The target is a YolD-like family protein.

Target sequence: MMDHQLDLSKVRDRGNKKWVAMMLPEHLKLIRSYSEEQTKVPRPILNEWDLEAIEETINIANKRKCDVTIKMWRDGEFILRGGIIQNVDLKNRTIEVDDPFGLHNYNLDLIVDVTVLE

Starting nanobody, numbered sequentially along the chain: QVKLEESGGGSVQAGGSLRLSCAASGHIKKIYDYGWFRQVPGKEREGVARIETPGGDTWYADSVRDRFTISQDNAKNTVYLQMNSLKLEDTAIYYCTLFVELPDRGGVVKWVWGQGTQVTVSS

The two are predicted to dock like this:
Amino acid sequence: MMDHQLDLSKVRDRGNKKWVAMMLPEHLKLIRSYSEEQTKVPRPILNEWDLEAIEETINIANKRKCDVTIKMWRDGEFILRGGIIQNVDLKNRTIEVDDPFGLHNYNLDLIVDVTVLE
Amino acid sequence: QVKLEESGGGSVQAGGSLRLSCAASGHIKKIYDYGWFRQVPGKEREGVARIETPGGDTWYADSVRDRFTISQDNAKNTVYLQMNSLKLEDTAIYYCTLFVELPDRGGVVKWVWGQGTQVTVSS
Repeated sequence: MMDHQLDLSKVRDRGNKKWVAMMLPEHLKLIRSYSEEQTKVPRPILNEWDLEAIEETINIANKRKCDVTIKMWRDGEFILRGGIIQNVDLKNRTIEVDDPFGLHNYNLDLIVDVTVLE
Repeated sequence: QVKLEESGGGSVQAGGSLRLSCAASGHIKKIYDYGWFRQVPGKEREGVARIETPGGDTWYADSVRDRFTISQDNAKNTVYLQMNSLKLEDTAIYYCTLFVELPDRGGVVKWVWGQGTQVTVSS
């Protein structure tokens, strides 16, 4: 079960930009908060059907040893990794993937999509 | 189509240094990994170094750890390999590779490989 989408009513200011003096302090705070929120993406909401589809894709790809793209969400960013699934460890909740640089373990709980490559 | 161009290879005496560069051109949406491999003729390719994005996590083969440094300039779609304290066994063809997302295939990424650049270390 994936977490619900983050509460978007919270908007944090991003301190990298300077605003012109003609703007009121309240406007500057609001503009900064809006800009900062636009640089991060919320955690995707995955329903039960989405999770089942991901699990089925992982199982099929593991059996067929075909290349996959694994999309994970971490700290407001999507991370894509690729390779051939070697093992699924449900006790440790990891997936072992072989890519050109060797074997890597990824956290199943971070996975939001899996695409089989042709 | 994505194209990788390696540069910076050549000949150097043992103990010397070289810096390899690899620039990607073409239609790229995002790069998730930069990496270097090397191959001695007649042997299999072996991984040398990898740097992940986001986060900048690095990996090095044990044989090059503490002598080689991988770095990237994401704005230029370029990866570098600083090779110090070079040894005879570092002689190989060095290939760059990138894990890239293409703009017309959202959510699909693939490894793209360069043509290779020769590094020769002599005594």

All structures and binding effects here are predictions drawn from modelled interfaces, not measurements.

The first round changes P to S at position 54, in the binder's CDR2, where the proline rests against target E77 and I79. If the binder takes on this mutation, its engagement with the target is predicted to be enhanced. S54 forms a hydrogen bond to target E77, and a hydroxyl probably suits that carboxylate better than a ring with no donor. This variant becomes the incumbent, the design on which further mutations are made.

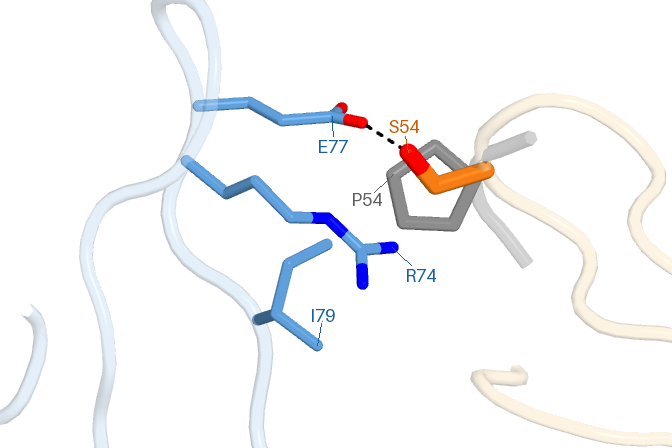
P to S at position 54, with the old side chain gray, the new one orange and target R74, E77 and I79 blue. Each close-up shows one of several predicted models, with close polar atoms joined by dashes; the text follows the consensus of the predictions, so the two can differ.

Round two changes R to G at position 50 in CDR2. The arginine lies against target F101, close to the like charge of target R81. With glycine, the modelled binder appears to bind far less tightly, and it has no reliable placement on the target. Any relief of charge repulsion is probably outweighed by losing the side chain that covers F101.

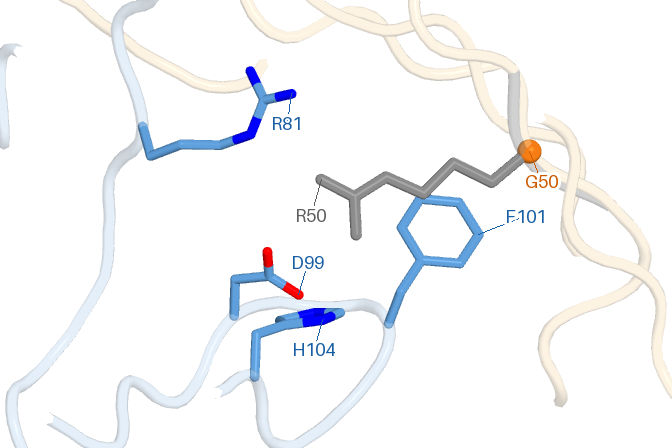
R to G at position 50, overlaid on the incumbent's pose with target R81, D99, F101 and H104.

Round three changes G to S at position 35, a CDR1 residue that just grazes target F101. Predicted binding comes out far weaker than for the incumbent. No dependable complex emerges, but the glycine may leave room for the target's ring that even a serine would crowd.

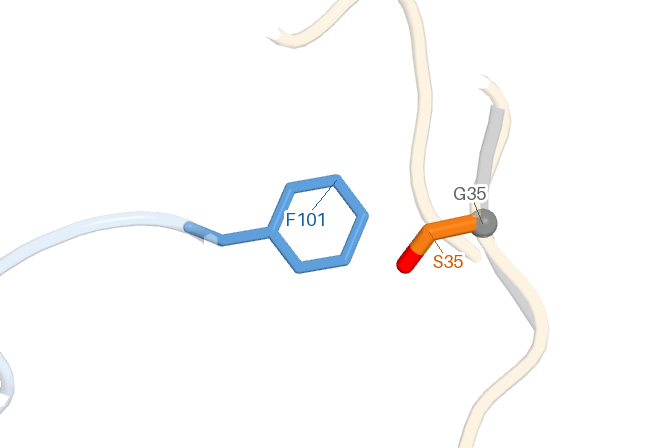
G to S at position 35, overlaid on the incumbent's pose with target F101.

Round four combines Y to F at position 32, R to K at 50, S to G at 54 and V to F at 109. On the target, the tyrosine touches I79 and L80, the arginine F101, the serine E77, and the valine T69 and L80. Relative to the incumbent, the set is predicted to be highly detrimental to binding. The binding geometry becomes uncertain, and no single mutation can be blamed.

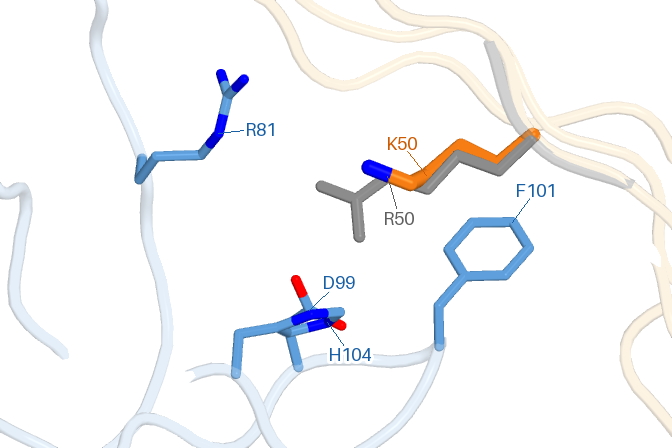
R to K at position 50, overlaid on the incumbent's pose with target R81, D99, F101 and H104.

Round five changes D to H at position 33 in CDR1, where the aspartate forms a salt bridge with target R81. Our model suggests that this hinders recognition of the target. The histidine's contacts are unresolved, but a mostly neutral ring is presumably a poor substitute for a carboxylate beside arginine.

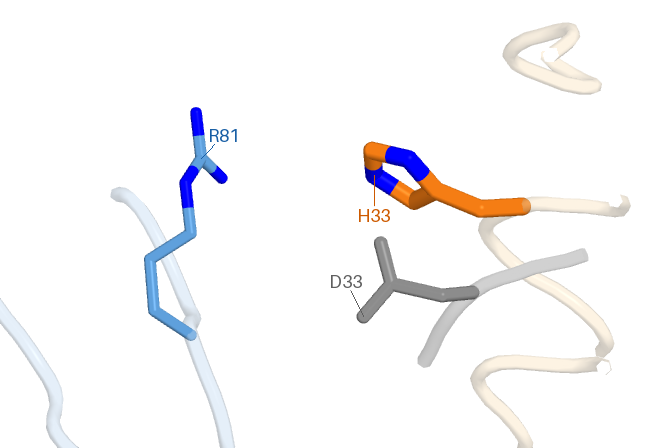
D to H at position 33, with target R81.

Round six changes Y to F at position 32, S to Y at 54, T to L at 97 and V to W at 109. The threonine, in CDR3, meets target F101, while the others cover target T69, E77, I79 and L80. If the binder takes on all four, its engagement is expected to be severely impaired. No convincing arrangement is found. Added bulk may crowd the interface, though the individual effects cannot be separated.

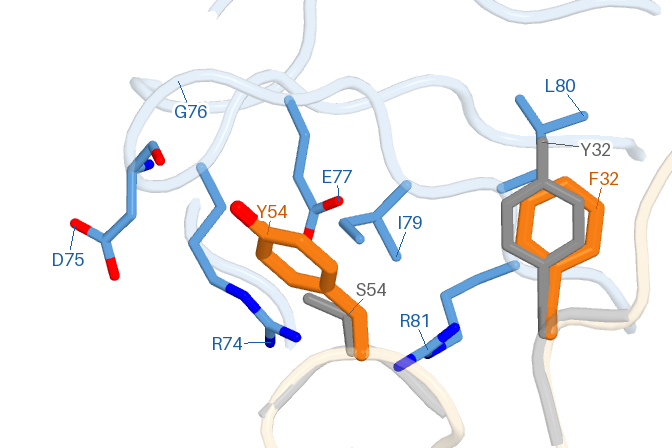
S to Y at position 54 and Y to F at 32, overlaid on the incumbent's pose near target residues including E77, I79 and L80.

Round seven changes G to Y at position 107 in CDR3, where the glycine brushes target T69 and L80. With tyrosine, the modelled binder appears to bind about as tightly. The new ring settles against target L80, while binder W111 loses contact with target D99. Gain and loss may cancel, and the incumbent stays.

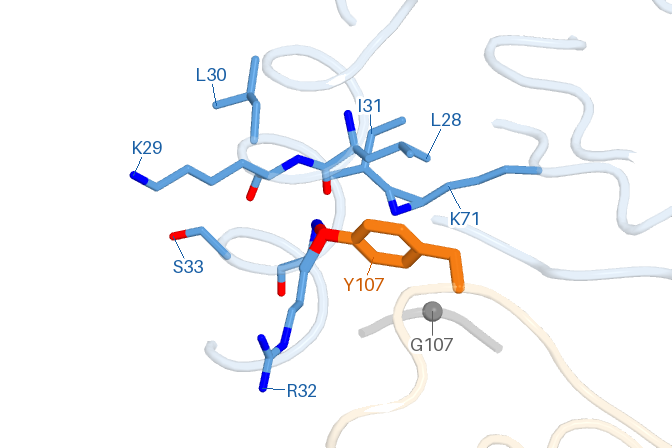
G to Y at position 107, with the old binder overlaid on the new pose and target L28 through S33 and K71 drawn.

Round eight changes T to P at position 97, next to target F101. Computed binding comes out far weaker than for the incumbent, with no well-defined complex. Proline lacks a backbone NH and restricts the chain, so it may distort the base of CDR3 where the target's ring sits.

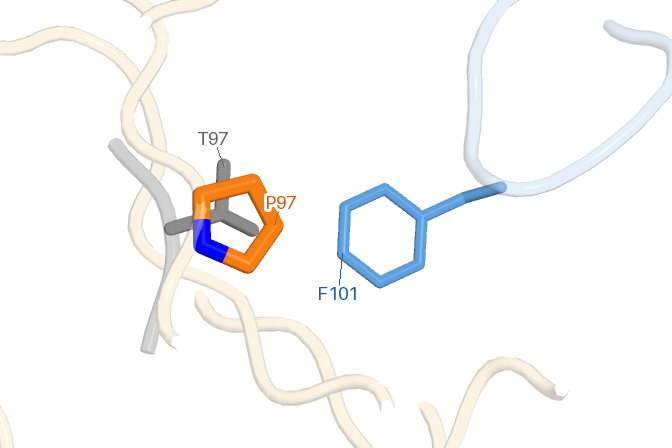
T to P at position 97, with target F101.

Round nine changes the same neighbor of target F101, this time T to R at position 97. The mutation is predicted to be strongly detrimental relative to the incumbent. The arginine cannot be placed with confidence. Together with the proline result, this suggests a snug site that needs both a compact side chain and an undisturbed backbone.

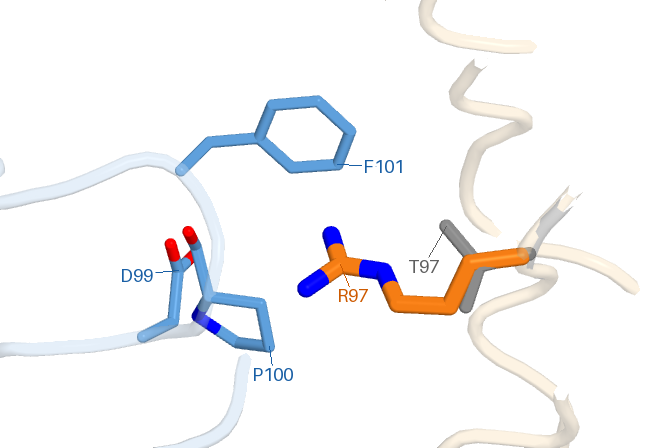
T to R at position 97, overlaid on the incumbent's pose with target D99, P100 and F101.

Round ten changes R to L at position 50, where the arginine flanks target F101 near target R81. Our model suggests that this greatly hinders recognition, leaving the binder without a settled orientation. Since leucine fares poorly, as glycine does, the site may depend on arginine's reach or its flat, charged tip more than on hydrophobicity.

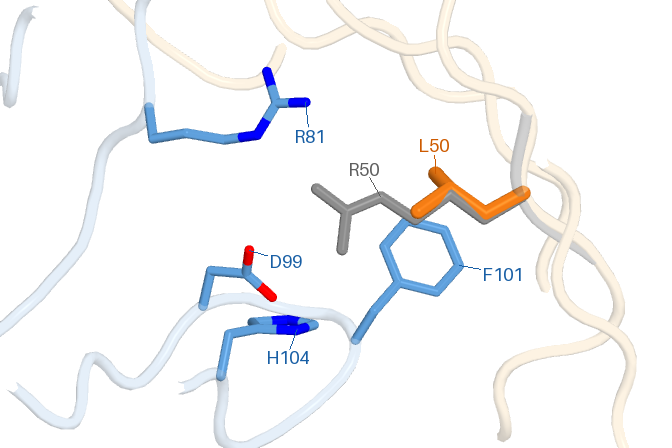
R to L at position 50, overlaid on the incumbent's pose with target R81, D99, F101 and H104.

Round eleven changes E to N at binder position 101, a CDR3 residue that leans on target L80. If the binder takes on asparagine, its engagement is predicted to be impaired. The new contacts are uncertain. The shorter side chain may fail to reach L80, or the lost charge may matter.

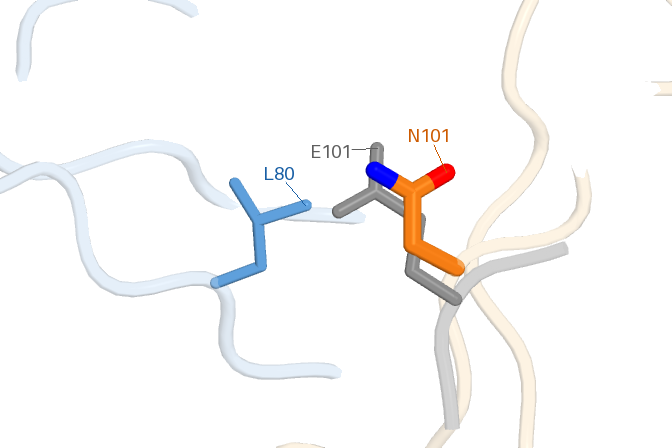
E to N at position 101, with target L80.

Round twelve changes F to E at binder position 99 in CDR3, where the ring lies over target R81 and G82. With glutamate, the modelled binder appears to bind far more tightly. E99 keeps contact with R81 and hydrogen-bonds to the backbone of G82. Binder V109 gains a backbone hydrogen bond to target T69 and a contact with target R81, although binder W111 parts from target D99. Removing the bulky ring may let CDR3 seat more closely, with the new polar contact possibly helping. This variant becomes the incumbent.

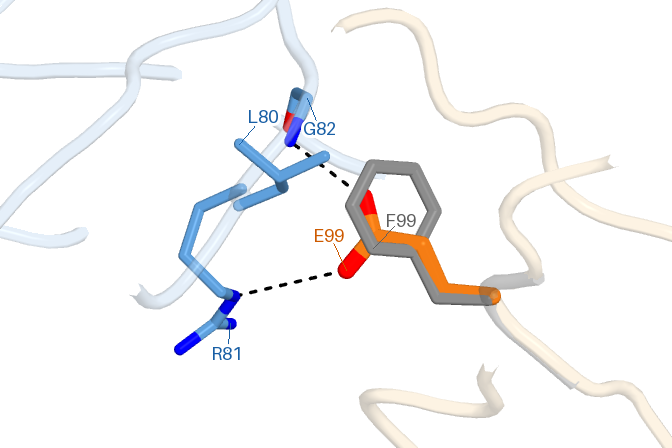
F to E at position 99, with target L80, R81 and G82.

Round thirteen changes E to I at position 52, T to S at 53, G to D at 55 and E to L at 99. Binder E52 forms salt bridges with target R74 and R81, binder T53 and G55 have no lasting contacts, and binder E99 engages target R81 and G82. Predicted binding comes out stronger than for the incumbent, and all four mutations are carried forward.

In the new incumbent, I52 and S53 make no consistent contact, D55 skims target R32, and L99 lies against target R81. Binder W111 regains target D99 and hydrogen-bonds to the backbone of target G82. Binder R50 no longer sits close to the charge of target R81, while binder S54 loses its bond to target E77. This rearrangement may outweigh the lost polar contacts, but no single mutation can be credited. Glutamate and leucine are both smaller than phenylalanine, so fit may matter more than charge at position 99.

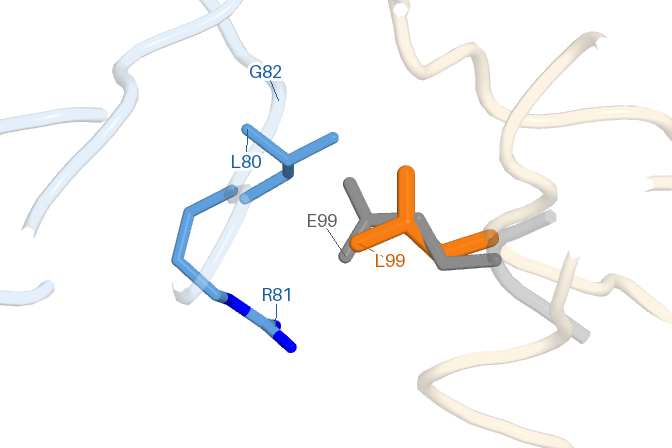
E to L at position 99, with target L80, R81 and G82.

Round fourteen changes Y to N at position 32, R to Y at 50, D to T at 55 and G to K at 106. The first two residues rest on target L80 and F101 respectively, and the others lightly touch target R32 and K71. Relative to the incumbent, the set is predicted to be detrimental. The binder shifts, with its Y50 still against F101, its N32 scarcely reaching L80, and its T55 and K106 finding no steady partner. Thinner packing on L80 may contribute, though it is not tested alone.

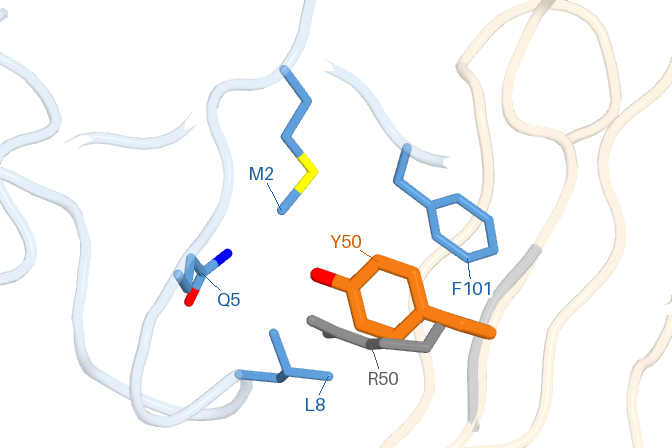
R to Y at position 50, with the old binder overlaid on the new pose and target M2, Q5, L8 and F101 drawn.

Round fifteen changes K to R at position 110 in CDR3, where the lysine has only glancing contact with target L117. Our model suggests that this has little effect on recognition, and the incumbent stays. The arginine merely grazes target E118, consistent with a peripheral site where either positive residue serves.

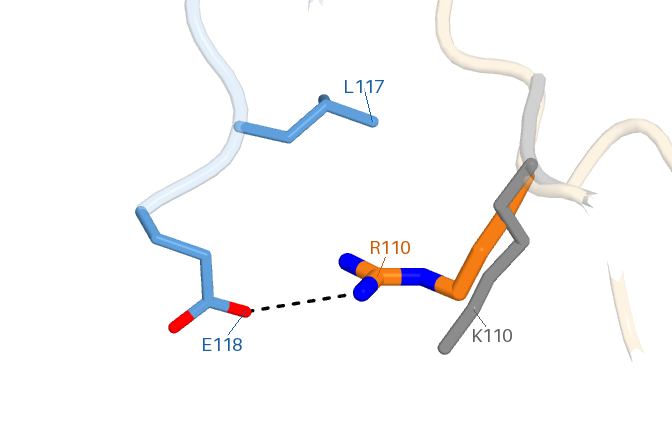
K to R at position 110, with target L117 and E118.

Round sixteen changes Y to L at position 32, T to Y at 97, V to S at 109 and K to L at 110. On the target, the tyrosine meets L80, the threonine F101 and the lysine, faintly, L117. The valine lies against target T69, L80 and R81, and its backbone hydrogen-bonds to T69. If the binder takes on these mutations, its engagement is expected to be greatly impaired. No trustworthy complex results. Crowding at F101 and reduced packing around L80 are plausible causes that cannot be told apart.

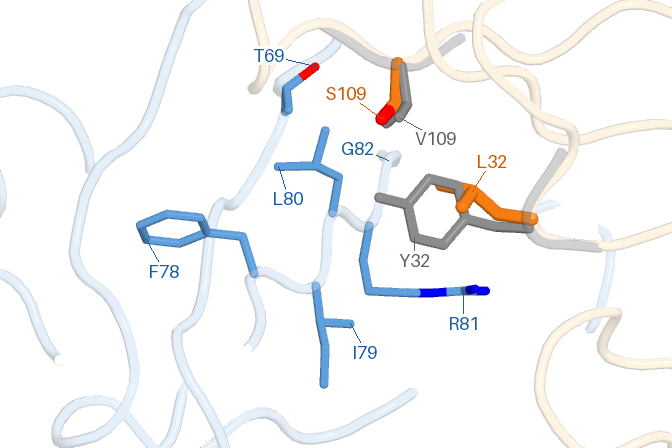
V to S at position 109 and Y to L at 32, overlaid on the incumbent's pose with target T69 and F78 through G82.

The best design overall is that of round thirteen, which has a confidently modelled interface and is predicted to bind far better than the starting nanobody. Its net mutations are E to I at position 52, T to S at 53, P to S at 54, G to D at 55 and F to L at 99.

Final sequence: QVKLEESGGGSVQAGGSLRLSCAASGHIKKIYDYGWFRQVPGKEREGVARIISSDGDTWYADSVRDRFTISQDNAKNTVYLQMNSLKLEDTAIYYCTLLVELPDRGGVVKWVWGQGTQVTVSS

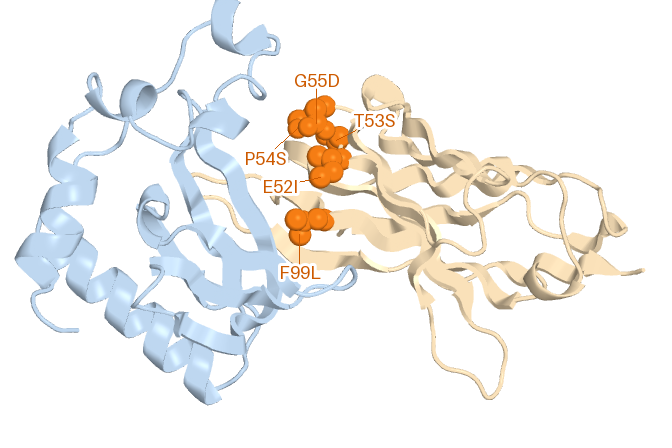
The final complex, with the target pale blue, the binder pale orange and side chains that differ from the start as orange spheres.

The predictions favor a binder that encloses the target's P100 and F101 loop with aromatic residues at positions 37, 59, 111 and 113, together with arginine at 50, a compact threonine at 97 and glycine at 35. Along the target's strands, they favor aspartate at binder position 33 to pair with R81, and glutamate at 101 against L80. At binder position 99, glutamate is preferred to phenylalanine, and leucine serves in company with the CDR2 mutations. The best model also keeps binder Y32 and V109 on target L80 and binder V108 on target L117, with hydrogen bonds to target T69 and G82, though none of these three binder residues is tested alone.

The predictions leave room for variation at binder positions 52 to 55, 107 and 110. They weigh against adding a side chain at 35, shortening the one at 50, placing proline or bulk at 97, and giving up the acidic residues at 33 and 101.